The binder covered a largely helical surface of YtrA, an HTH-type transcriptional repressor from Micromonospora, where acidic and basic side chains surround a tryptophan. It was an antibody Fv, and its residues carry the prefix HC for the heavy chain or LC for the light chain; unprefixed residues belong to the target. Numbering runs sequentially along each chain, without an antibody numbering scheme. All structures and binding effects described here were computed, not measured.

Target: MPRKPVYEQVVDDVTASIRSGTLKPGDKLPTIAELARQYSSSDNPIKRALWILDERGWIEVHQGKGSYVAPEPPA

Starting design: VH: QVQLVQSGAEVKKPGASVKVSCKAFGYTSTNLVAHWVRQAPGQGLEWVGWINMNNGSTRYAQKFQGRVTMTRDTSISTAYMELSRLRSDDTAVYYCARRLLTSDGRYFDYWGQGTMVTVSS VL: DIQMTQSPSSVSASVGDRVTIACQASQSIDDLLNWYQQRPGKAPQLLIYKADTLESGVPSRFSGSGSGTDFTLTINSLQPEDFATYYCQQVLSRPLTFGGGTKLEIK

The predicted pose of the binder on its target:
Amino acid sequence: MPRKPVYEQVVDDVTASIRSGTLKPGDKLPTIAELARQYSSSDNPIKRALWILDERGWIEVHQGKGSYVAPEPPA
Amino acid sequence: QVQLVQSGAEVKKPGASVKVSCKAFGYTSTNLVAHWVRQAPGQGLEWVGWINMNNGSTRYAQKFQGRVTMTRDTSISTAYMELSRLRSDDTAVYYCARRLLTSDGRYFDYWGQGTMVTVSS
Amino acid sequence: DIQMTQSPSSVSASVGDRVTIACQASQSIDDLLNWYQQRPGKAPQLLIYKADTLESGVPSRFSGSGSGTDFTLTINSLQPEDFATYYCQQVLSRPLTFGGGTKLEIK
Repeated sequence: MPRKPVYEQVVDDVTASIRSGTLKPGDKLPTIAELARQYSSSDNPIKRALWILDERGWIEVHQGKGSYVAPEPPA
Repeated sequence: QVQLVQSGAEVKKPGASVKVSCKAFGYTSTNLVAHWVRQAPGQGLEWVGWINMNNGSTRYAQKFQGRVTMTRDTSISTAYMELSRLRSDDTAVYYCARRLLTSDGRYFDYWGQGTMVTVSS
Repeated sequence: DIQMTQSPSSVSASVGDRVTIACQASQSIDDLLNWYQQRPGKAPQLLIYKADTLESGVPSRFSGSGSGTDFTLTINSLQPEDFATYYCQQVLSRPLTFGGGTKLEIK
């Protein structure tokens, strides 16, 4: 079974945390550097994951200021 | 079979506003992200921003912040882009492009035909 | 912002030729690069995504390669319908940015 790419792992983990209530609307996500360390990854897979989460409405990415759980994330 | 149809060409004076529409026909989904890209005559492509058709959230390229507003009407599968305080260097063809919010949302698989916006005195 | 530099800006070639178009990113974008073809008066059309994956229906004479900062689009055995302008695009981060384009003209 092939391992999931890091960006997919991050997307899946963040969505699961939001659905479970571990991450709540308005919560700040770890920084790109912190997430990269957590996943033993370079920055680019993390940036890719955050873009996907932002486009899908799970988070709001504010370049230079951080990423936050969206006020009304998808169900 | 998806088709994106944009509103017709516009001629505007400096300082005016323009609102371009982009309606999806055929297979449609509220999970689409609509992107707007412009192309000045004889020039390359420039990303303006996107709107999430499902929840209405928007992200704009910094050079357009404060001048662009993107909206949508999901009941008619239509995205809108309004650009205000027009300048002559806003003269361009404005394209809408959409992609499905699926496992690989990293490319534009549907493009509108483009809307020429001419800004002249 | 990630700058995308294409070269050459134009190329003159004959039917049957092999053409290579280069694209360079100002920082690593991994494989998050797309190629588009734009025929005169038409909207761009996706050819290649993820640096080397052909979109459905794109002829096998098109190929892409590269990772990191340096990418190429190759067209083997040029056909009359391939005379168009080609753009690369990075999709790692906002703003999404395109290369300046390469116009492919018939000799």

Each mutant was made from and compared with the parent, meaning the best design up to that point.

The first mutation was HC arginine 99 to glutamine, in CDR-H3, where the arginine formed a salt bridge with Glu55. The mutant came out far ahead in the prediction and became the parent. Glutamine hydrogen-bonded to Glu55, HC Arg106 took over the salt bridge, and HC Leu101 settled against Arg56, while LC Leu96 left Trp51. A smaller, neutral residue probably let the loop seat better.

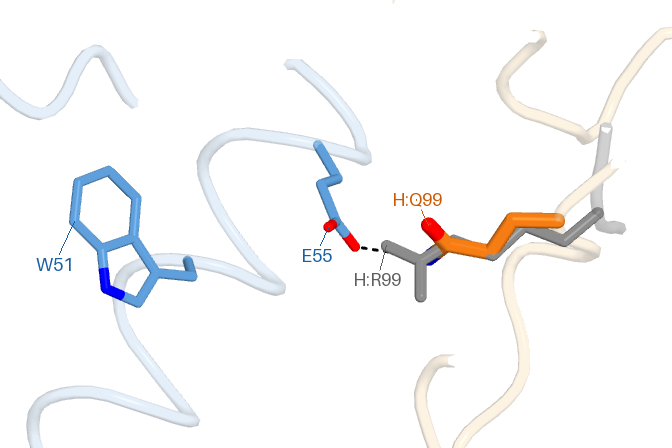
HC arginine 99 to glutamine near Trp51 and Glu55, with the old side chain gray, the new one orange and target residues blue. Dashes in these pictures mark polar contacts in a single prediction; the discussion ignores those that don't recur across predictions.

HC arginine 106 to glycine removed the CDR-H3 side chain that now lay against Glu55 and paired with its charge. This was predicted to be severely damaging. The mutant could not be placed reliably on the target, plausibly because it lacked the salt bridge and had a more flexible loop.

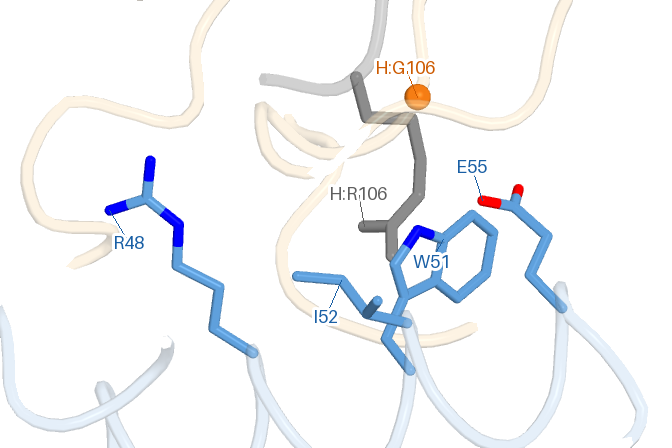
HC arginine 106 to glycine, with Arg48, Trp51, Ile52 and Glu55.

In CDR-L3, LC leucine 92 to tyrosine replaced a residue that rested on Asn44 and made a backbone hydrogen bond to Trp51. The mutation was predicted to destabilize the complex greatly. No dependable binding geometry emerged; the aromatic ring may have fitted poorly in a space that suited leucine.

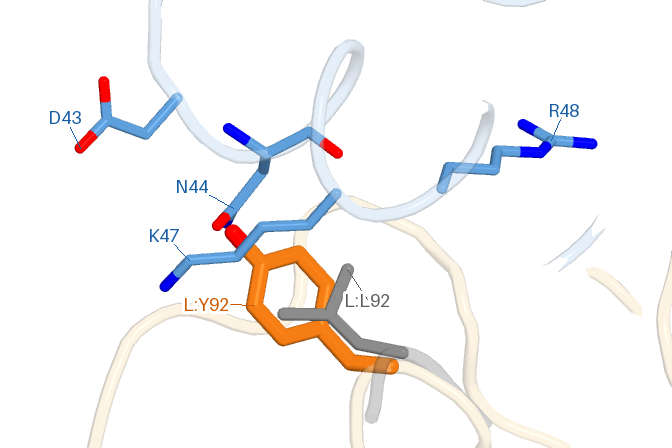
LC leucine 92 to tyrosine, overlaid on the parent's pose beside Asp43, Asn44, Lys47 and Arg48.

LC leucine 92 to valine shortened the same side chain beside Asn44. It fell far behind in the prediction, and its placement was also uncertain. Valine is hydrophobic too, but branches closer to the backbone, so reach or shape seemed to matter.

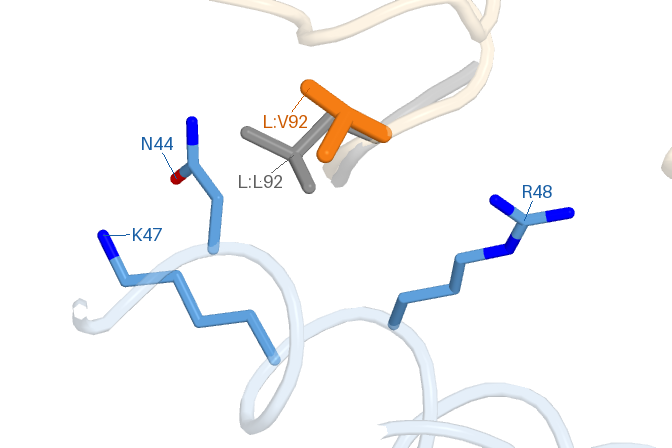
LC leucine 92 to valine, with Asn44, Lys47 and Arg48.

HC glutamine 99 to histidine exchanged a hydrogen-bonding partner of Glu55. The change was predicted to be tolerated, without gain, and glutamine stayed. Histidine only grazed Glu55, suggesting that the earlier benefit at this position came more from removing arginine than from glutamine's hydrogen bond.

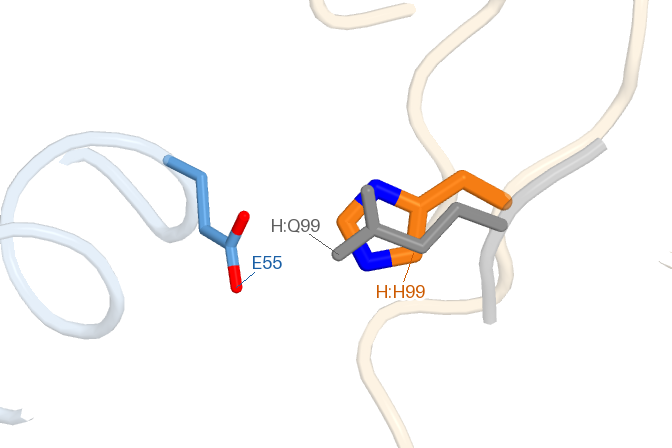
HC glutamine 99 to histidine beside Glu55.

HC serine 103 to tyrosine enlarged a CDR-H3 residue whose backbone hydrogen-bonded to Tyr7. The prediction put it level with the parent, which was retained. The ring contacted Tyr7, Glu8, Val11 and Arg56, and the tyrosine hydrogen-bonded to Asp12. HC Asp104 also engaged Tyr7 and Arg48, while HC Thr102 lost its bond to Arg56. The contacts did not explain why this broader interface brought no benefit.

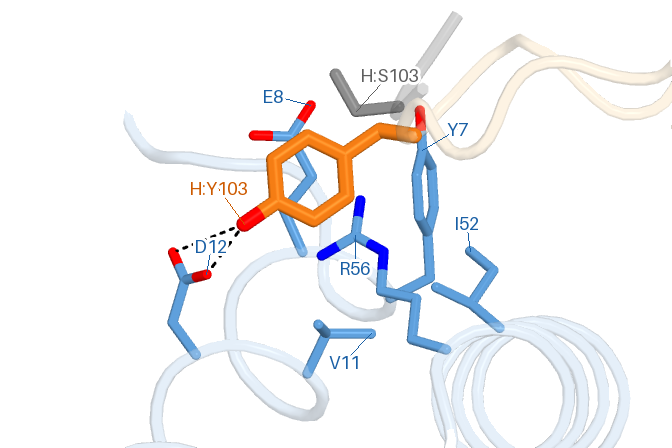
HC serine 103 to tyrosine among Tyr7, Glu8, Val11, Asp12 and Arg56.

HC leucine 101 to arginine put a charge where CDR-H3 lay against Glu55 and Arg56. A large destabilization of the complex was predicted. The arginine hydrogen-bonded to the backbone of both residues and still leaned on Arg56. Those bonds probably could not repay the cost of partly burying one positive charge beside another.

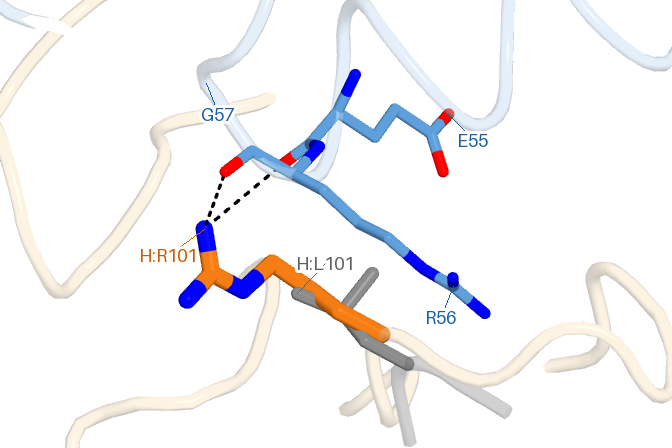
HC leucine 101 to arginine, with Glu55, Arg56 and Gly57.

HC arginine 106 to serine swapped the salt-bridge partner of Glu55 for a small polar residue. This mutant came out far behind in the prediction. Serine made only marginal contact with Arg48 and Glu55. Together with the glycine result, this pointed to a need for arginine's length and charge.

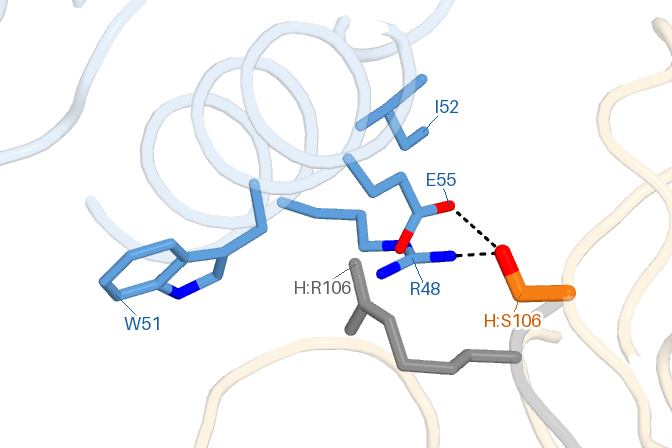
HC arginine 106 to serine, with Arg48, Trp51, Ile52 and Glu55.

In CDR-L1, LC leucine 32 to phenylalanine altered a side chain that sat against Arg48. It was predicted to be highly damaging. The ring lay on Lys47 and Trp51 instead, and LC Ser28 and LC Asp30 lost their hydrogen bonds to Asn44. Heavy-chain contacts also shifted around Tyr7, Arg56 and Ile59, so the extra bulk appeared to have displaced the binder.

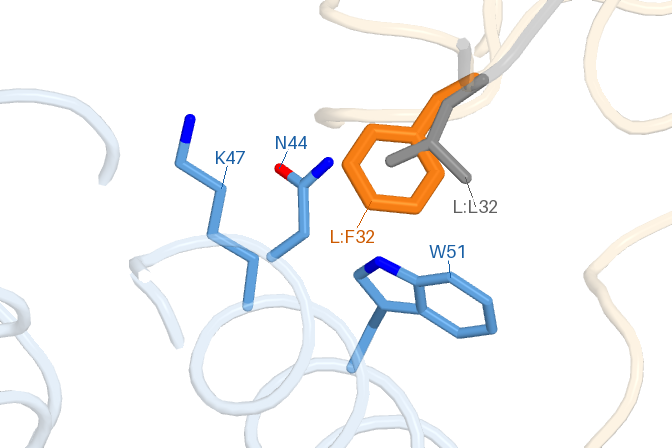
LC leucine 32 to phenylalanine near Asn44, Lys47 and Trp51, with the parent overlaid on the mutant's pose.

LC arginine 94 to histidine changed a CDR-L3 residue that covered Trp51, formed a salt bridge with Asp54 and bonded through its backbone to Gln63. The mutant came out about even in the prediction and was not carried forward. Histidine kept only the Trp51 contact, while CDR-H3 rearranged its backbone hydrogen bonds. Covering the tryptophan may have been this position's main contribution.

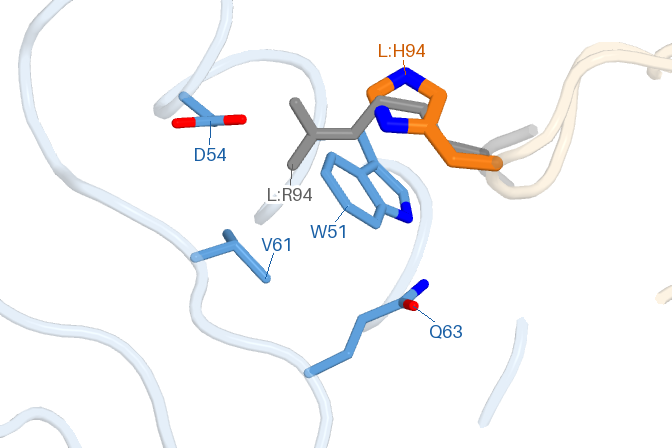
LC arginine 94 to histidine, with Trp51, Asp54, Val61 and Gln63.

HC arginine 59 to tyrosine, in CDR-H2, replaced the other salt-bridge partner of Asp54. It was predicted to destabilize the complex strongly. Tyrosine hydrogen-bonded to Gln63 and LC Leu96 regained Trp51, but CDR-H3 lost backbone bonds to Tyr7 and Arg56, and LC Lys50 approached the similarly charged Arg48. Losing the charge pair with Asp54 was a likely cause.

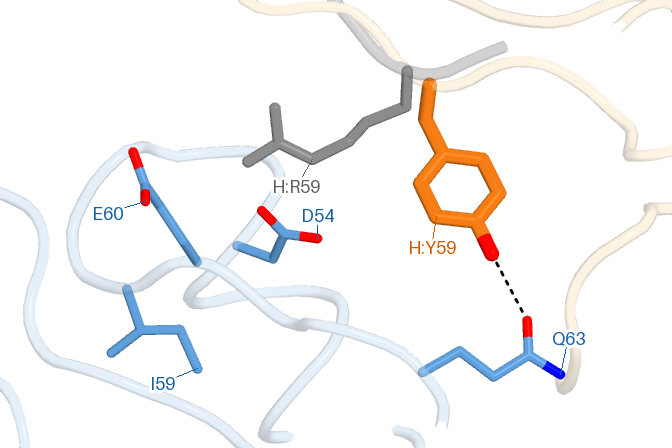
HC arginine 59 to tyrosine, with Asp54, Ile59, Glu60 and Gln63.

LC leucine 92 to isoleucine moved a branch in the residue that touched Asn44 and bonded to Trp51. The prediction placed it far behind the parent. Isoleucine still met Asn44 but lacked the backbone bond to Trp51. That small difference hardly accounted for so large an effect, though a requirement for leucine's shape would fit tyrosine and valine as well.

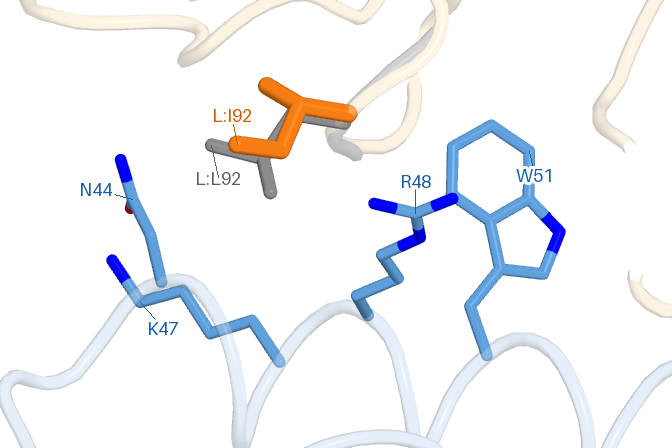
LC leucine 92 to isoleucine, with Asn44, Lys47, Arg48 and Trp51.

HC arginine 59 to glutamate reversed the charge that paired with Asp54. The reversal was predicted to be very damaging, and no trustworthy pose was obtained. Glutamate would be expected to repel Asp54; since neutral tyrosine had also fared badly, the positive charge itself seemed important.

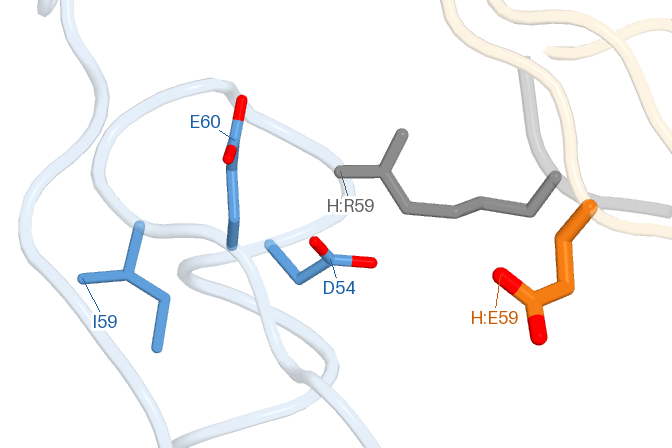
HC arginine 59 to glutamate, with Asp54, Ile59 and Glu60.

HC threonine 102 to tyrosine added a ring where the CDR-H3 backbone hydrogen-bonded to Arg56. The mutant came out behind in the prediction. Tyrosine lay against Arg56 and the backbone bond passed to HC Leu101, while HC Ser103 lost its bond to Tyr7. Accommodating the ring may have pushed the loop into a less favorable position.

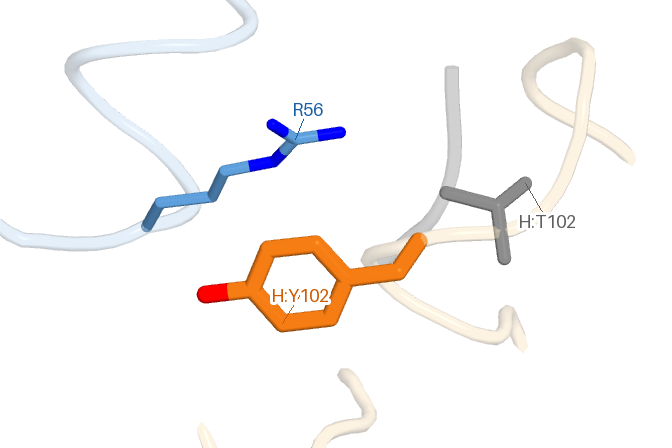
HC threonine 102 to tyrosine beside Arg56.

In CDR-H1, HC valine 33 to leucine lengthened a side chain that scarcely reached Glu55. This was predicted to be advantageous, and the mutant became the parent. Leucine packed against Glu55, and HC Asp104 gained a hydrogen bond to Tyr7 and a salt bridge with Arg48. HC Leu101 no longer packed against Arg56, and HC Ser103 released Tyr7. Filling the space beside Glu55 probably helped, although the CDR-H3 adjustments may have contributed.

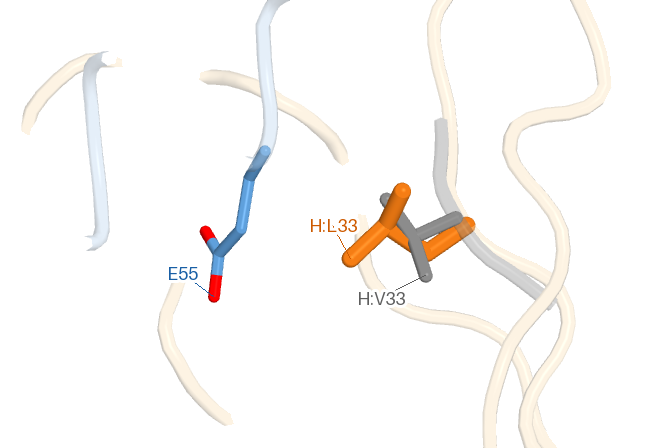
HC valine 33 to leucine beside Glu55.

LC leucine 92 to aspartate introduced an acid at a position that, in the new parent, contacted only Asn44. The complex was predicted to be much less stable. Aspartate and LC Asp30 both formed salt bridges with Arg48, but HC Asp104 lost its bonds to Arg48 and Tyr7, and LC Asp30 its bond to Asn44. The new charge pairs apparently could not replace leucine's fit.

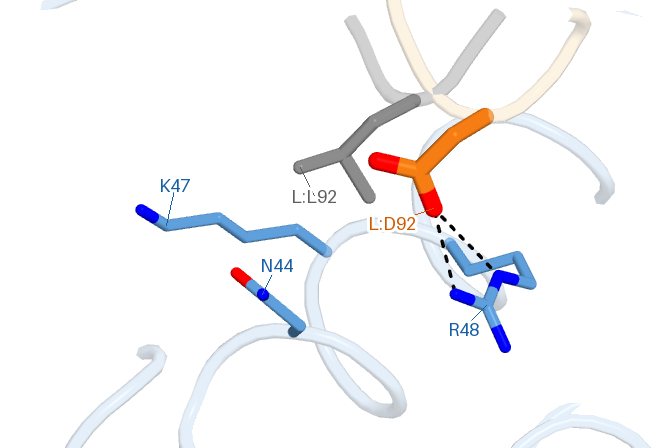
LC leucine 92 to aspartate, with Asn44, Lys47 and Arg48.

HC glycine 105 to aspartate added a side chain at a CDR-H3 position with no consistent target contact. It was predicted to stabilize the complex and was kept. The aspartate took over the Arg48 salt bridge from HC Asp104, which now packed against Tyr7, albeit near the like charge of Glu8. HC Ser103 gained a backbone bond to Arg56. An acid here probably satisfied Arg48 while freeing its neighbor for other contacts.

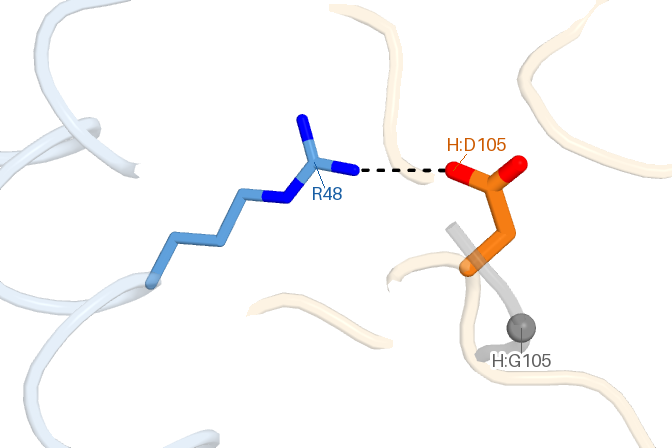
HC glycine 105 to aspartate beside Arg48.

That mutant was the best design overall, combining HC arginine 99 to glutamine, HC valine 33 to leucine and HC glycine 105 to aspartate. It came out far ahead of the starting design in the prediction, with a confidently modelled interface.

Final design: VH: QVQLVQSGAEVKKPGASVKVSCKAFGYTSTNLLAHWVRQAPGQGLEWVGWINMNNGSTRYAQKFQGRVTMTRDTSISTAYMELSRLRSDDTAVYYCARQLLTSDDRYFDYWGQGTMVTVSS VL: DIQMTQSPSSVSASVGDRVTIACQASQSIDDLLNWYQQRPGKAPQLLIYKADTLESGVPSRFSGSGSGTDFTLTINSLQPEDFATYYCQQVLSRPLTFGGGTKLEIK

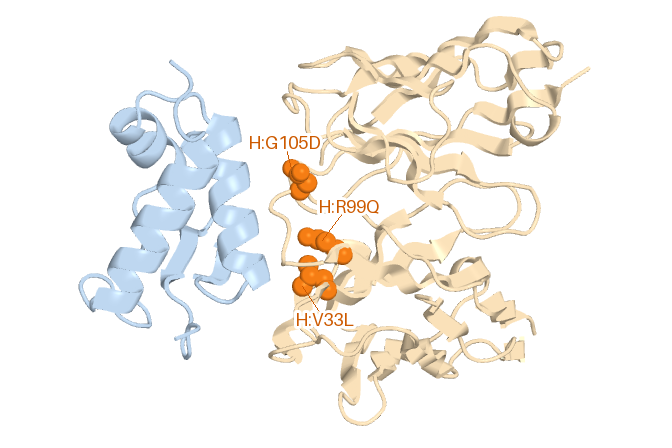
The final complex, with the target pale blue, the binder pale orange and side chains that differ from the start as orange spheres.

The predictions favored a binder built around the target's Asp54 and Glu55, with arginines at HC 59 and HC 106 supplying their counter-charges. Around Glu55, they preferred leucine packing at HC 33 and HC 101, and glutamine or histidine over arginine at HC 99. HC Trp50 and HC Asn52 also contacted Glu55 but were never varied.

Arg48 was best served by aspartate at HC 105 and leucine at LC 32, and Asn44 by leucine at LC 92, where even isoleucine was predicted to be very damaging. Trp51 accepted either arginine or histidine from LC 94. The predictions argued against removing the arginine at HC 59 or HC 106, putting a positive charge at HC 101, replacing LC Leu92, or adding aromatic bulk at LC 32 or HC 102. Extra contacts alone, as with tyrosine at HC 103, did not improve predicted binding; well-placed charges and closely fitting side chains appeared to matter more.